Mutating an antibody against UPF0235 protein C0583_02285

The target is UPF0235 protein C0583_02285, from the Parcubacteria group: MMSICQDQAEMFLMLFFFEKKMIEEIKKELKNKGEIYLKIKAVPNASKTEFKDRMADGTYKISVGAVPEKGKANTELIKYLVKEFGLDKKNIKLISGASSRLKLFKIVKNKNF

The starting antibody Fv, numbered sequentially along each chain: VH: QVQLLESGAVLARPGTSVKISCKASGFTITNSELHWVKQRPGQGLEWIGGNYLGHGSVMYDPKFQGRVTITADTSTSTVFMELSSLRSEDTAVYYCAREEDSSFAYWGQGTLVTVSS VL: DIQMTQSPSSLSASVGDRVTITCKASQDVGFFFSWYQQKPEKAPKSLIYYTDYLEDGVPSRFSGSGSGTDYTLTISSLQPEDFATYYCLQYSSPRGTFGGGTKVEIK

Predicted starting complex, target first:
Amino acid sequence: MMSICQDQAEMFLMLFFFEKKMIEEIKKELKNKGEIYLKIKAVPNASKTEFKDRMADGTYKISVGAVPEKGKANTELIKYLVKEFGLDKKNIKLISGASSRLKLFKIVKNKNF
Amino acid sequence: QVQLLESGAVLARPGTSVKISCKASGFTITNSELHWVKQRPGQGLEWIGGNYLGHGSVMYDPKFQGRVTITADTSTSTVFMELSSLRSEDTAVYYCAREEDSSFAYWGQGTLVTVSS
Amino acid sequence: DIQMTQSPSSLSASVGDRVTITCKASQDVGFFFSWYQQKPEKAPKSLIYYTDYLEDGVPSRFSGSGSGTDYTLTISSLQPEDFATYYCLQYSSPRGTFGGGTKVEIK
Repeated sequence: MMSICQDQAEMFLMLFFFEKKMIEEIKKELKNKGEIYLKIKAVPNASKTEFKDRMADGTYKISVGAVPEKGKANTELIKYLVKEFGLDKKNIKLISGASSRLKLFKIVKNKNF
Repeated sequence: QVQLLESGAVLARPGTSVKISCKASGFTITNSELHWVKQRPGQGLEWIGGNYLGHGSVMYDPKFQGRVTITADTSTSTVFMELSSLRSEDTAVYYCAREEDSSFAYWGQGTLVTVSS
Repeated sequence: DIQMTQSPSSLSASVGDRVTITCKASQDVGFFFSWYQQKPEKAPKSLIYYTDYLEDGVPSRFSGSGSGTDYTLTISSLQPEDFATYYCLQYSSPRGTFGGGTKVEIK
């Protein structure tokens, strides 16, 4: 009984930690360069918004806790990125992919869009 | 400013338990990681476990699994470590530490636990 | 589990010397690597995070480097206040691992 619950809890923590490390990679790059471009593949209709994976071409796969309706995924993504990186909305801009699951965001540390 | 204040030194007998506290101020612990680190006299630092409060999980070093319980009270901003079935080799200073940017950026002053018969 | 081998375990040096301390990890830990200074009867103090970023207030004579499995702390010109024990930490996984420590003593 205990071993099954421990294995599941450890697995969930490892997934959380994997996400944490991906976010730290992005934070480090932003700190170094003052600005970054973030390529995202959005997967809507999830239970919550979170980083899932980084694809071979450097695109980040993010599940999105919003229905697949126009604009709702973008709003949720911006809200999430603002929160996770400690930004203001003025520090982030959707550059392309407003109607696509493949999106490009520009993030700047000390600059308004 | 971030501060971690640990509970006072403890003198304990073998086979008993001790519960030490780490009170946080200057930040809200609910999205933090608070870790415990052991240091025996004249020895190095040894990671015991961490409370991943943002996730709601606790992870332990296998050496301490089964004897250590890490808990938190978010209403008082306090993290606890309880060590049971105390042995002489549990005589050590126990630090709490707050993780930031994959490092232990902030440390408590340490709690000396002395186990003697 | 990730094993950390820190060397040397101790060294003697004079003020002004260049000091190099190394840690080897049993597997790739990326940049999730940090260094700590501890003086007797005191809590450890964070010096370097993310392999080579100095914590605020840490003198520029301290530097970190490394990647993969091999990491180095360097003190370019040792000062009297630098006599202490130094520890590395990897935190690439939920179970962090400290190195065994390096005691830097006055010659």

All structures and binding effects described here are computed, and none has been measured.

What happens when light-chain Tyr53 to Thr, in CDR-L2, is paired with light-chain Tyr91 to Trp, in CDR-L3? The variant is predicted to bind far worse than the starting parent sequence. Tyr53 originally lies against target Lys28 and Lys31 and hydrogen-bonds to Asn32, while Tyr91 meets target Phe17 and makes a backbone hydrogen bond with Lys21. The variant cannot be placed reliably on the target. Threonine may be too short or tryptophan too bulky, but their effects cannot be separated.

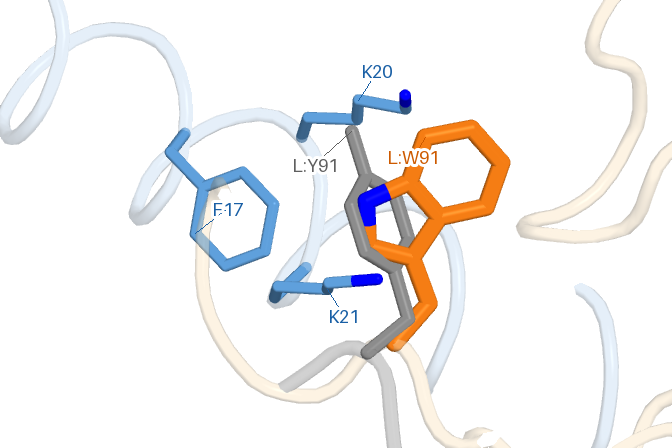
Light-chain Tyr91 to Trp near target Phe17, Lys20 and Lys21, with the old side chain gray, the new one orange and target residues blue. In every panel, a dashed line is a polar contact in that particular model; a bond that most other predictions lack is treated as absent in the text.

How does light-chain Ser92 to Gln, in CDR-L3, fare? The predicted effect is strongly negative. Serine only grazes target Phe17 and Lys21, yet glutamine leaves no dependable model of the complex. The position may have little room for a longer side chain.

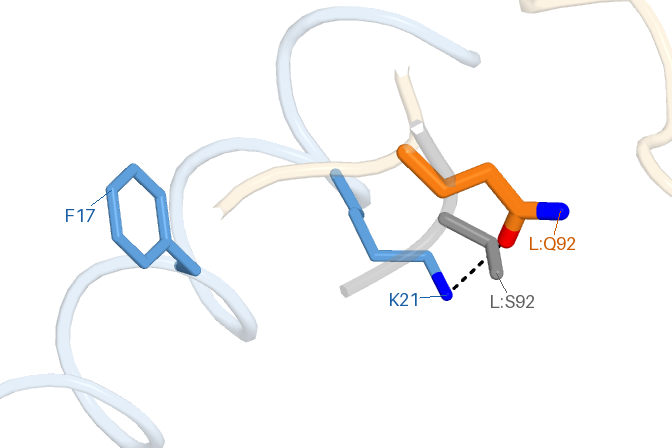
Light-chain Ser92 to Gln beside target Phe17 and Lys21.

What does heavy-chain His55 to Lys do in CDR-H2? This variant is predicted to bind better and becomes the parent sequence. Histidine rests against target Phe12, Leu13 and Phe16, whereas lysine keeps only Phe16, presumably through its hydrocarbon stem. Elsewhere, heavy-chain Asp101 gains a salt bridge with target Lys31, and light-chain Tyr50 loses a hydrogen bond to target Glu24. The benefit may come from this wider adjustment, as the local contacts do not explain it.

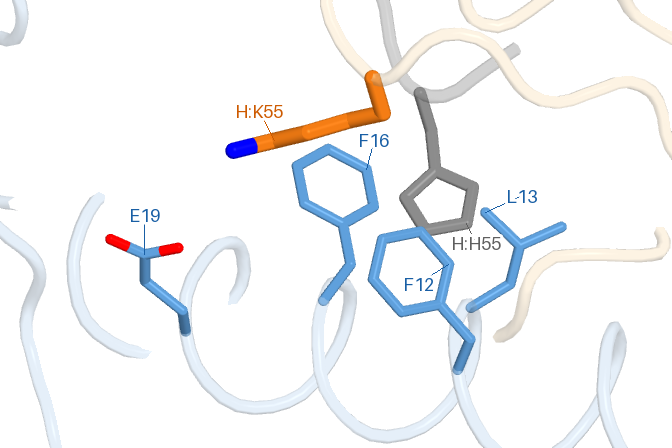
Heavy-chain His55 to Lys with target Phe12, Leu13, Phe16 and Glu19.

What follows from combining heavy-chain Met59 to Arg with light-chain Tyr50 to Asn and Ser93 to Ile? Predicted binding is much worse. Arg59 retains methionine's contact with target Leu13 and forms a salt bridge with Glu10, but light-chain Arg95 loses its own bridge to that glutamate. Asn50 trades tyrosine's packing against target Glu24 and Lys28 for a backbone hydrogen bond with Lys28. Position 93 still just brushes target Phe17.

Light-chain Asp52 gains a bridge to target Lys28, but heavy-chain Asp101 loses its bridge, and heavy-chain Lys55 nears the like-charged target Lys48. New salt bridges apparently do not cover the losses, though no single mutation can be blamed.

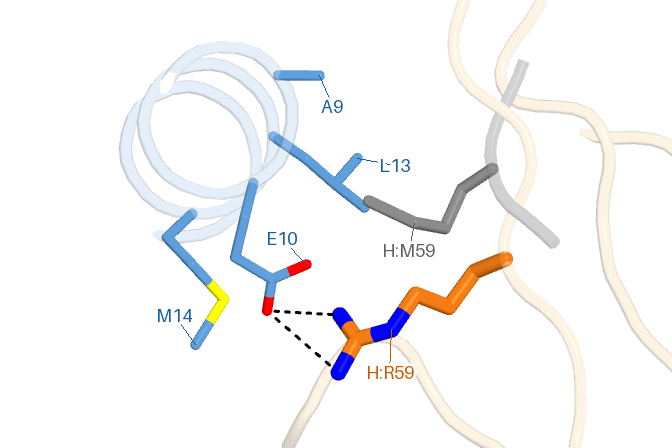
Heavy-chain Met59 to Arg with target Ala9, Glu10, Leu13 and Met14.

What is the effect of heavy-chain Asp101 to Asn, in CDR-H3? The variant is predicted to bind worse. Asparagine has nearly the shape of aspartate but no charge, so the salt bridge to target Lys31 disappears, leaving a faint contact with Glu24. That charge pair probably helps this parent sequence.

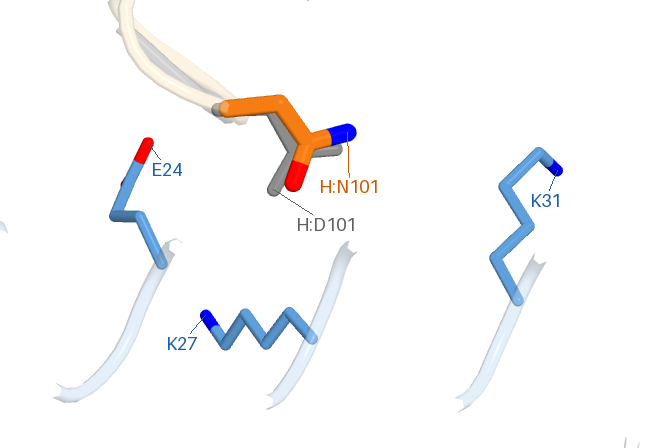
Heavy-chain Asp101 to Asn near target Glu24, Lys27 and Lys31.

How do heavy-chain Ser57 to Thr and Glu99 to Phe perform alongside light-chain Phe32 to Leu? Their predicted effect is strongly negative. In the parent sequence, Ser57 touches target Leu13, Glu99 pairs with target Lys20 despite sitting near the like-charged Glu24, and Phe32 lies against target Lys21 and Glu24. No trustworthy binding arrangement emerges for the variant. Removing a charge partner and an aromatic face together could account for this.

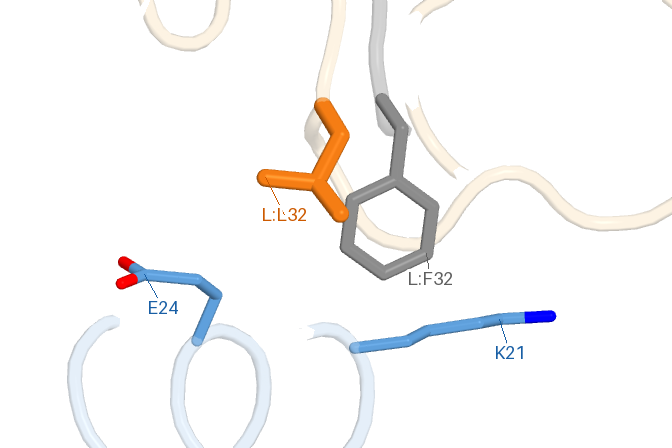
Light-chain Phe32 to Leu beside target Lys21 and Glu24.

What about heavy-chain Ser57 to Met with light-chain Pro94 to Trp and Arg95 to Gln? This combination is predicted to bind far worse. Besides altering position 57 next to target Leu13, it replaces the proline nestled against target Leu13, Met14 and Phe17 and the arginine paired with target Glu10. The variant's position on the target is uncertain. Tryptophan could crowd the hydrophobic patch, and glutamine cannot form a salt bridge, but neither is tested alone.

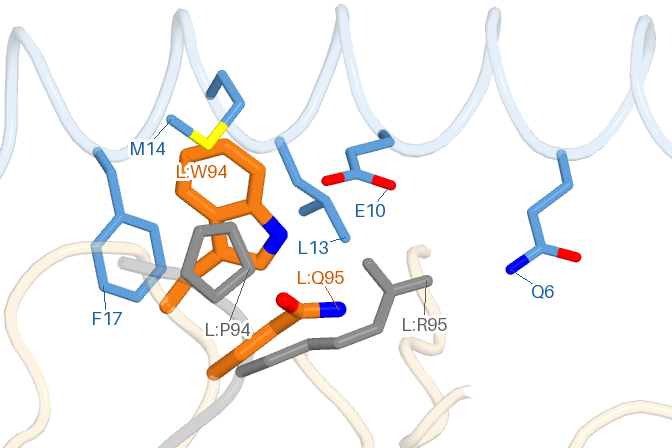
Light-chain Pro94 to Trp and Arg95 to Gln, overlaid on the parent's pose, with target Gln6, Glu10, Leu13, Met14 and Phe17.

What results from heavy-chain Ser102 to Tyr with light-chain Pro94 to Val and Arg95 to Lys? Predicted binding falls sharply, and no convincing complex forms in the model. Valine stays hydrophobic and lysine stays positive, but they may not reproduce proline's rigid fit or arginine's reach to target Glu10. Tyrosine also puts a large ring where serine hydrogen-bonds to target Glu24, so the cause remains open.

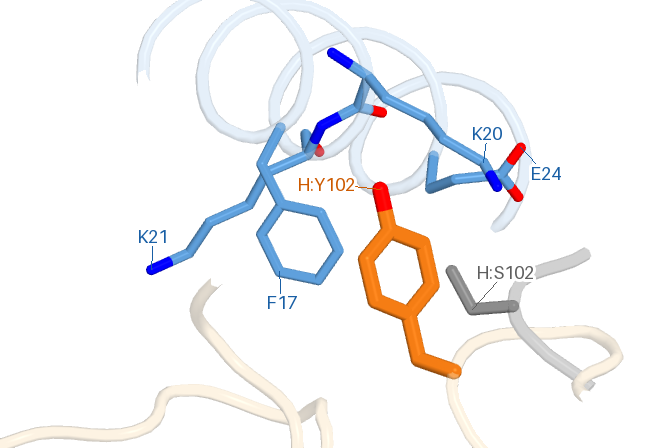
Heavy-chain Ser102 to Tyr among target Phe17, Lys20, Lys21 and Glu24.

How does light-chain Ser92 to Met compare with the parent sequence? It is predicted to bind worse. Methionine skims target Phe17 and Lys21 just as serine does, while heavy-chain Ser57 loses contact with target Leu13. Together with the glutamine result, this suggests that extra length here disturbs the fit whether the side chain is polar or nonpolar.

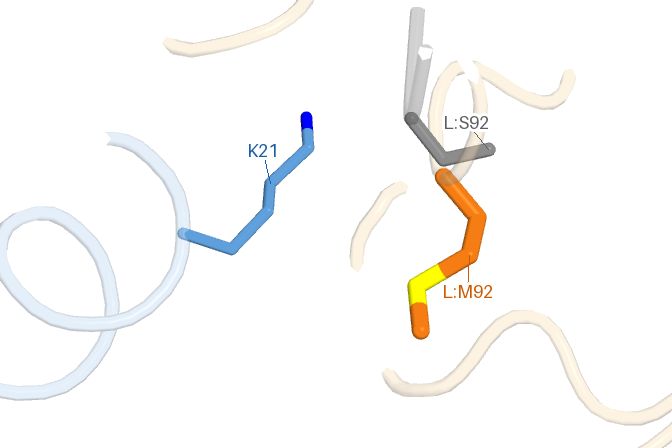
Light-chain Ser92 to Met next to target Lys21.

What does heavy-chain Ser102 to Lys do in CDR-H3? The predicted effect is strongly negative. Serine hydrogen-bonds to target Glu24, which lysine could in principle pair with, but the model finds no credible placement for the variant. Target Lys20 and Lys21 are also close and may repel an added positive charge.

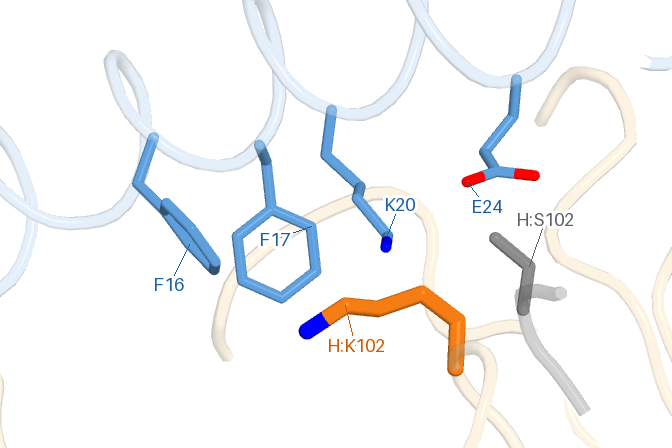
Heavy-chain Ser102 to Lys with target Phe16, Phe17, Lys20 and Glu24.

What happens with heavy-chain Asp101 to Glu plus light-chain Arg95 to Asp? The pair is predicted to bind worse. Glu101 preserves the salt bridge to target Lys31, whereas Asp95 loses the bridge to target Glu10 and finds no lasting partner. Heavy-chain Tyr52 shifts from target Leu13 and Phe17 to Phe16, and heavy-chain Ser57 also leaves Leu13. The charge reversal is the likelier cause, since it puts an acid where the target offers another acid.

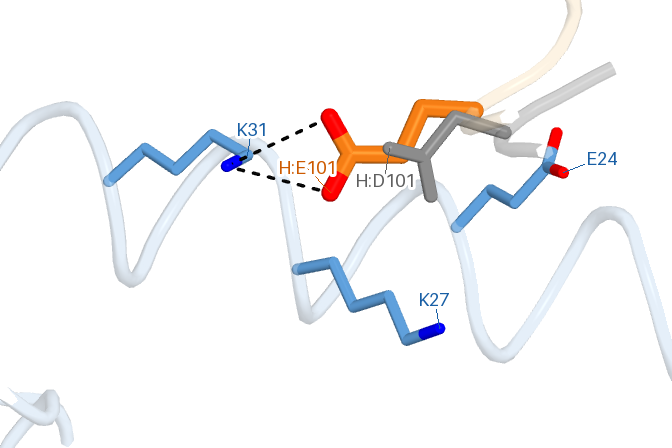
Heavy-chain Asp101 to Glu near target Glu24, Lys27 and Lys31.

What comes of light-chain Tyr50 to Val, in CDR-L2? The variant is predicted to bind much worse. Tyrosine lies across target Glu24 and Lys28, and with valine the complex can no longer be modelled with confidence. Long charged side chains have hydrocarbon stems that a broad ring can cover, and valine is probably too small to do so.

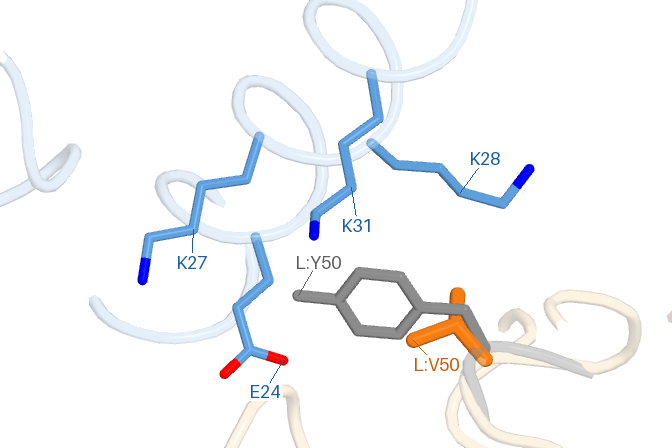
Light-chain Tyr50 to Val, overlaid on the parent's pose, with target Glu24, Lys27, Lys28 and Lys31.

What is the effect of light-chain Tyr91 to Thr? Predicted binding is about the same, and the parent sequence is retained. Threonine only grazes target Phe17, where tyrosine sits firmly. Among other shifts, heavy-chain Tyr52 gains target Phe16 and heavy-chain Lys55 pairs with target Glu19, while heavy-chain Ser57 loses target Leu13 and light-chain Pro94 loses target Met14. These changes may offset one another, making the ring dispensable.

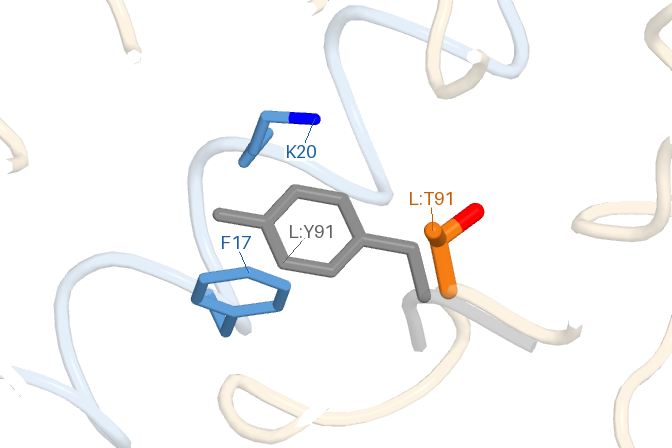
Light-chain Tyr91 to Thr beside target Phe17 and Lys20.

How do light-chain Tyr49 to Thr, in the framework, and Tyr53 to Gln fare together? Their predicted effect is negative. Position 49 gives up a marginal contact with target Lys31. Gln53 only brushes target Lys28, Lys31 and Asn32, where tyrosine provides packing and a hydrogen bond, and heavy-chain Asp101 loses its bridge to Lys31. Two smaller polar residues may leave these lysines poorly covered.

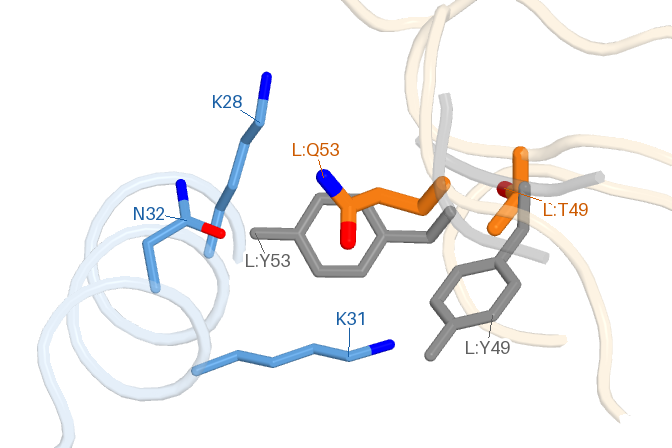
Light-chain Tyr53 to Gln and Tyr49 to Thr with target Lys28, Lys31 and Asn32.

What follows from light-chain Phe31 to Ile, in CDR-L1, with light-chain Ser93 to Thr? The variant is predicted to bind better, and both mutations join the parent sequence. Ile31 keeps phenylalanine's contacts with target Glu25 and Lys28 but drops Glu24, while Thr93, like serine, scarcely reaches target Phe17. Light-chain Phe32 now meets Glu25, and Lys28 gains a backbone hydrogen bond with light-chain Tyr50 and a salt bridge with light-chain Asp52. The neighbors may settle closer, outweighing the loss of the bridge from heavy-chain Asp101 to target Lys31, though neither mutation can take sole credit.

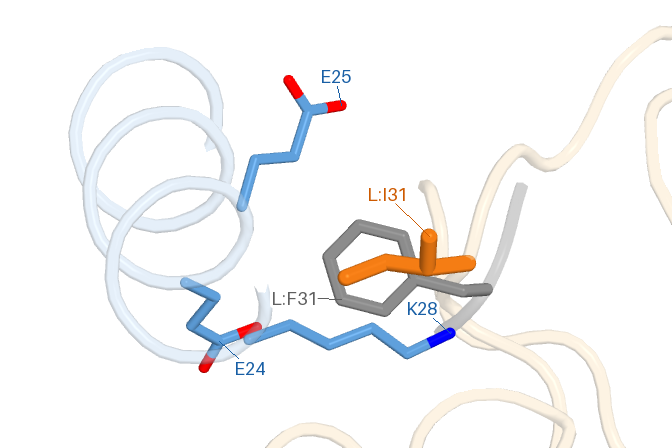
Light-chain Phe31 to Ile with target Glu24, Glu25 and Lys28.

What does heavy-chain Ser102 to Leu do? The predicted effect is roughly neutral, so serine stays. Leucine exchanges hydrogen bonds to target Lys21 and Glu24 for packing against Phe17, Lys20 and Glu24. Light-chain Tyr50 regains its hydrogen bond to Glu24, but heavy-chain Asp101 approaches that same acid. Since a larger residue fits, the earlier lysine result probably reflects charge more than size.

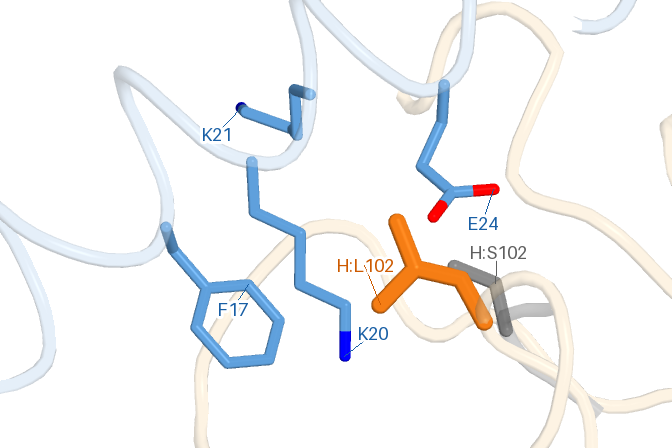
Heavy-chain Ser102 to Leu among target Phe17, Lys20, Lys21 and Glu24.

How does heavy-chain Ser57 to Ala perform with light-chain Thr51 to Ala and Tyr53 to Ile? The predicted effect is positive, and all three are carried forward. Ala57 keeps the contact with target Leu13, and Ala51 sheds a slight one with target Lys28. Ile53 loses tyrosine's packing and hydrogen bonds with target Asn32 but still covers Lys28 and Lys31, while heavy-chain Gln65 newly meets target Gln6. Nonpolar coverage of the lysines may matter more than bonding to Asn32, although the source of the gain is not isolated.

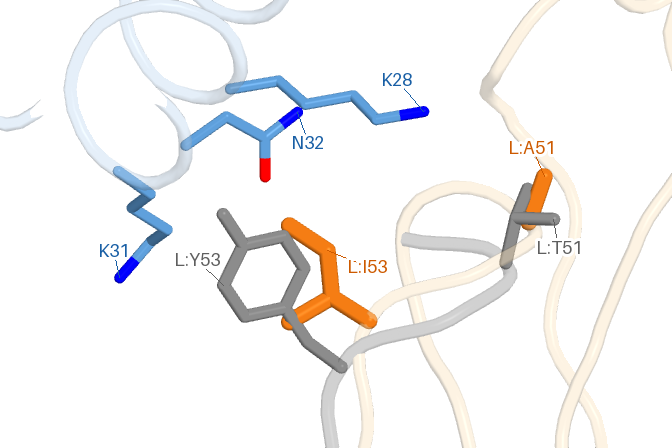
Light-chain Tyr53 to Ile and Thr51 to Ala near target Lys28, Lys31 and Asn32.

What happens with light-chain Tyr49 to His and Tyr50 to Arg? This variant is predicted to bind far worse. His49 loses a faint contact with target Lys31. Arg50 keeps tyrosine's packing and backbone hydrogen bond with target Lys28 and forms a salt bridge with Glu24, but also sits near the positive Lys27. Heavy-chain Ser102 and Val58 lose hydrogen bonds to target Glu24 and Gln6, respectively. Repulsion and loss of the ring plausibly outweigh the new bridge.

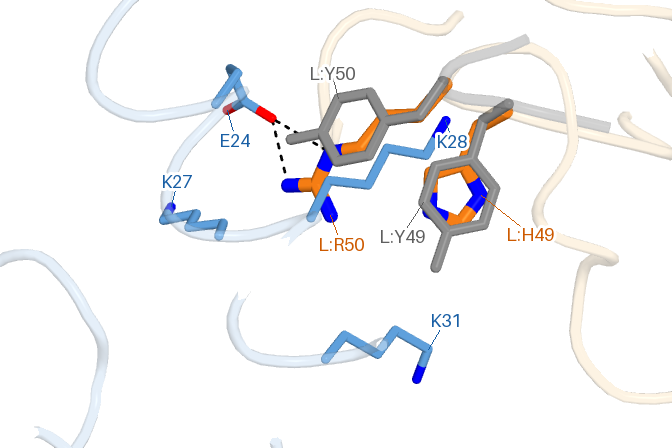
Light-chain Tyr50 to Arg and Tyr49 to His with target Glu24, Lys27, Lys28 and Lys31.

The best design carries heavy-chain Lys55 and Ala57 with light-chain Ile31, Ala51, Ile53 and Thr93. It has a confidently modelled interface and is predicted to bind far better than the start: VH: QVQLLESGAVLARPGTSVKISCKASGFTITNSELHWVKQRPGQGLEWIGGNYLGKGAVMYDPKFQGRVTITADTSTSTVFMELSSLRSEDTAVYYCAREEDSSFAYWGQGTLVTVSS VL: DIQMTQSPSSLSASVGDRVTITCKASQDVGIFFSWYQQKPEKAPKSLIYYADILEDGVPSRFSGSGSGTDYTLTISSLQPEDFATYYCLQYSTPRGTFGGGTKVEIK

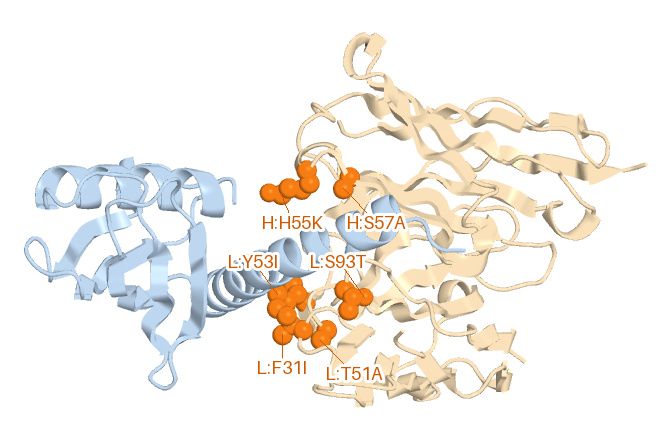
The whole final complex, with the target pale blue, the antibody pale orange and side chains that differ from the start as orange spheres.

The predictions favor a binder that covers both the hydrophobic and the charged parts of this helical surface. Target Phe12, Leu13, Met14, Phe16 and Phe17 take rings and hydrocarbon surfaces, supplied by heavy-chain Tyr52, Ala57, Met59 and the stem of Lys55, and by light-chain Pro94. The stretch from target Lys21 to Lys31 suits aromatic light-chain residues at 32 and 50 and accepts isoleucine at 31 and 53, with Tyr50 the best-supported requirement. Opposite charges complete the modelled interface: light-chain Arg95 for target Glu10, heavy-chain Glu33 and Glu99 for target Lys20, and light-chain Asp52 for target Lys28.

The predictions leave room for threonine at light-chain 91 and leucine at heavy-chain 102. They disfavor long side chains at light-chain 92, replacement of light-chain Tyr50 and, less conclusively, changes to light-chain Pro94 and Arg95. They also argue against positive residues aimed at target Glu24, whose neighboring lysines may cost more than a salt bridge returns.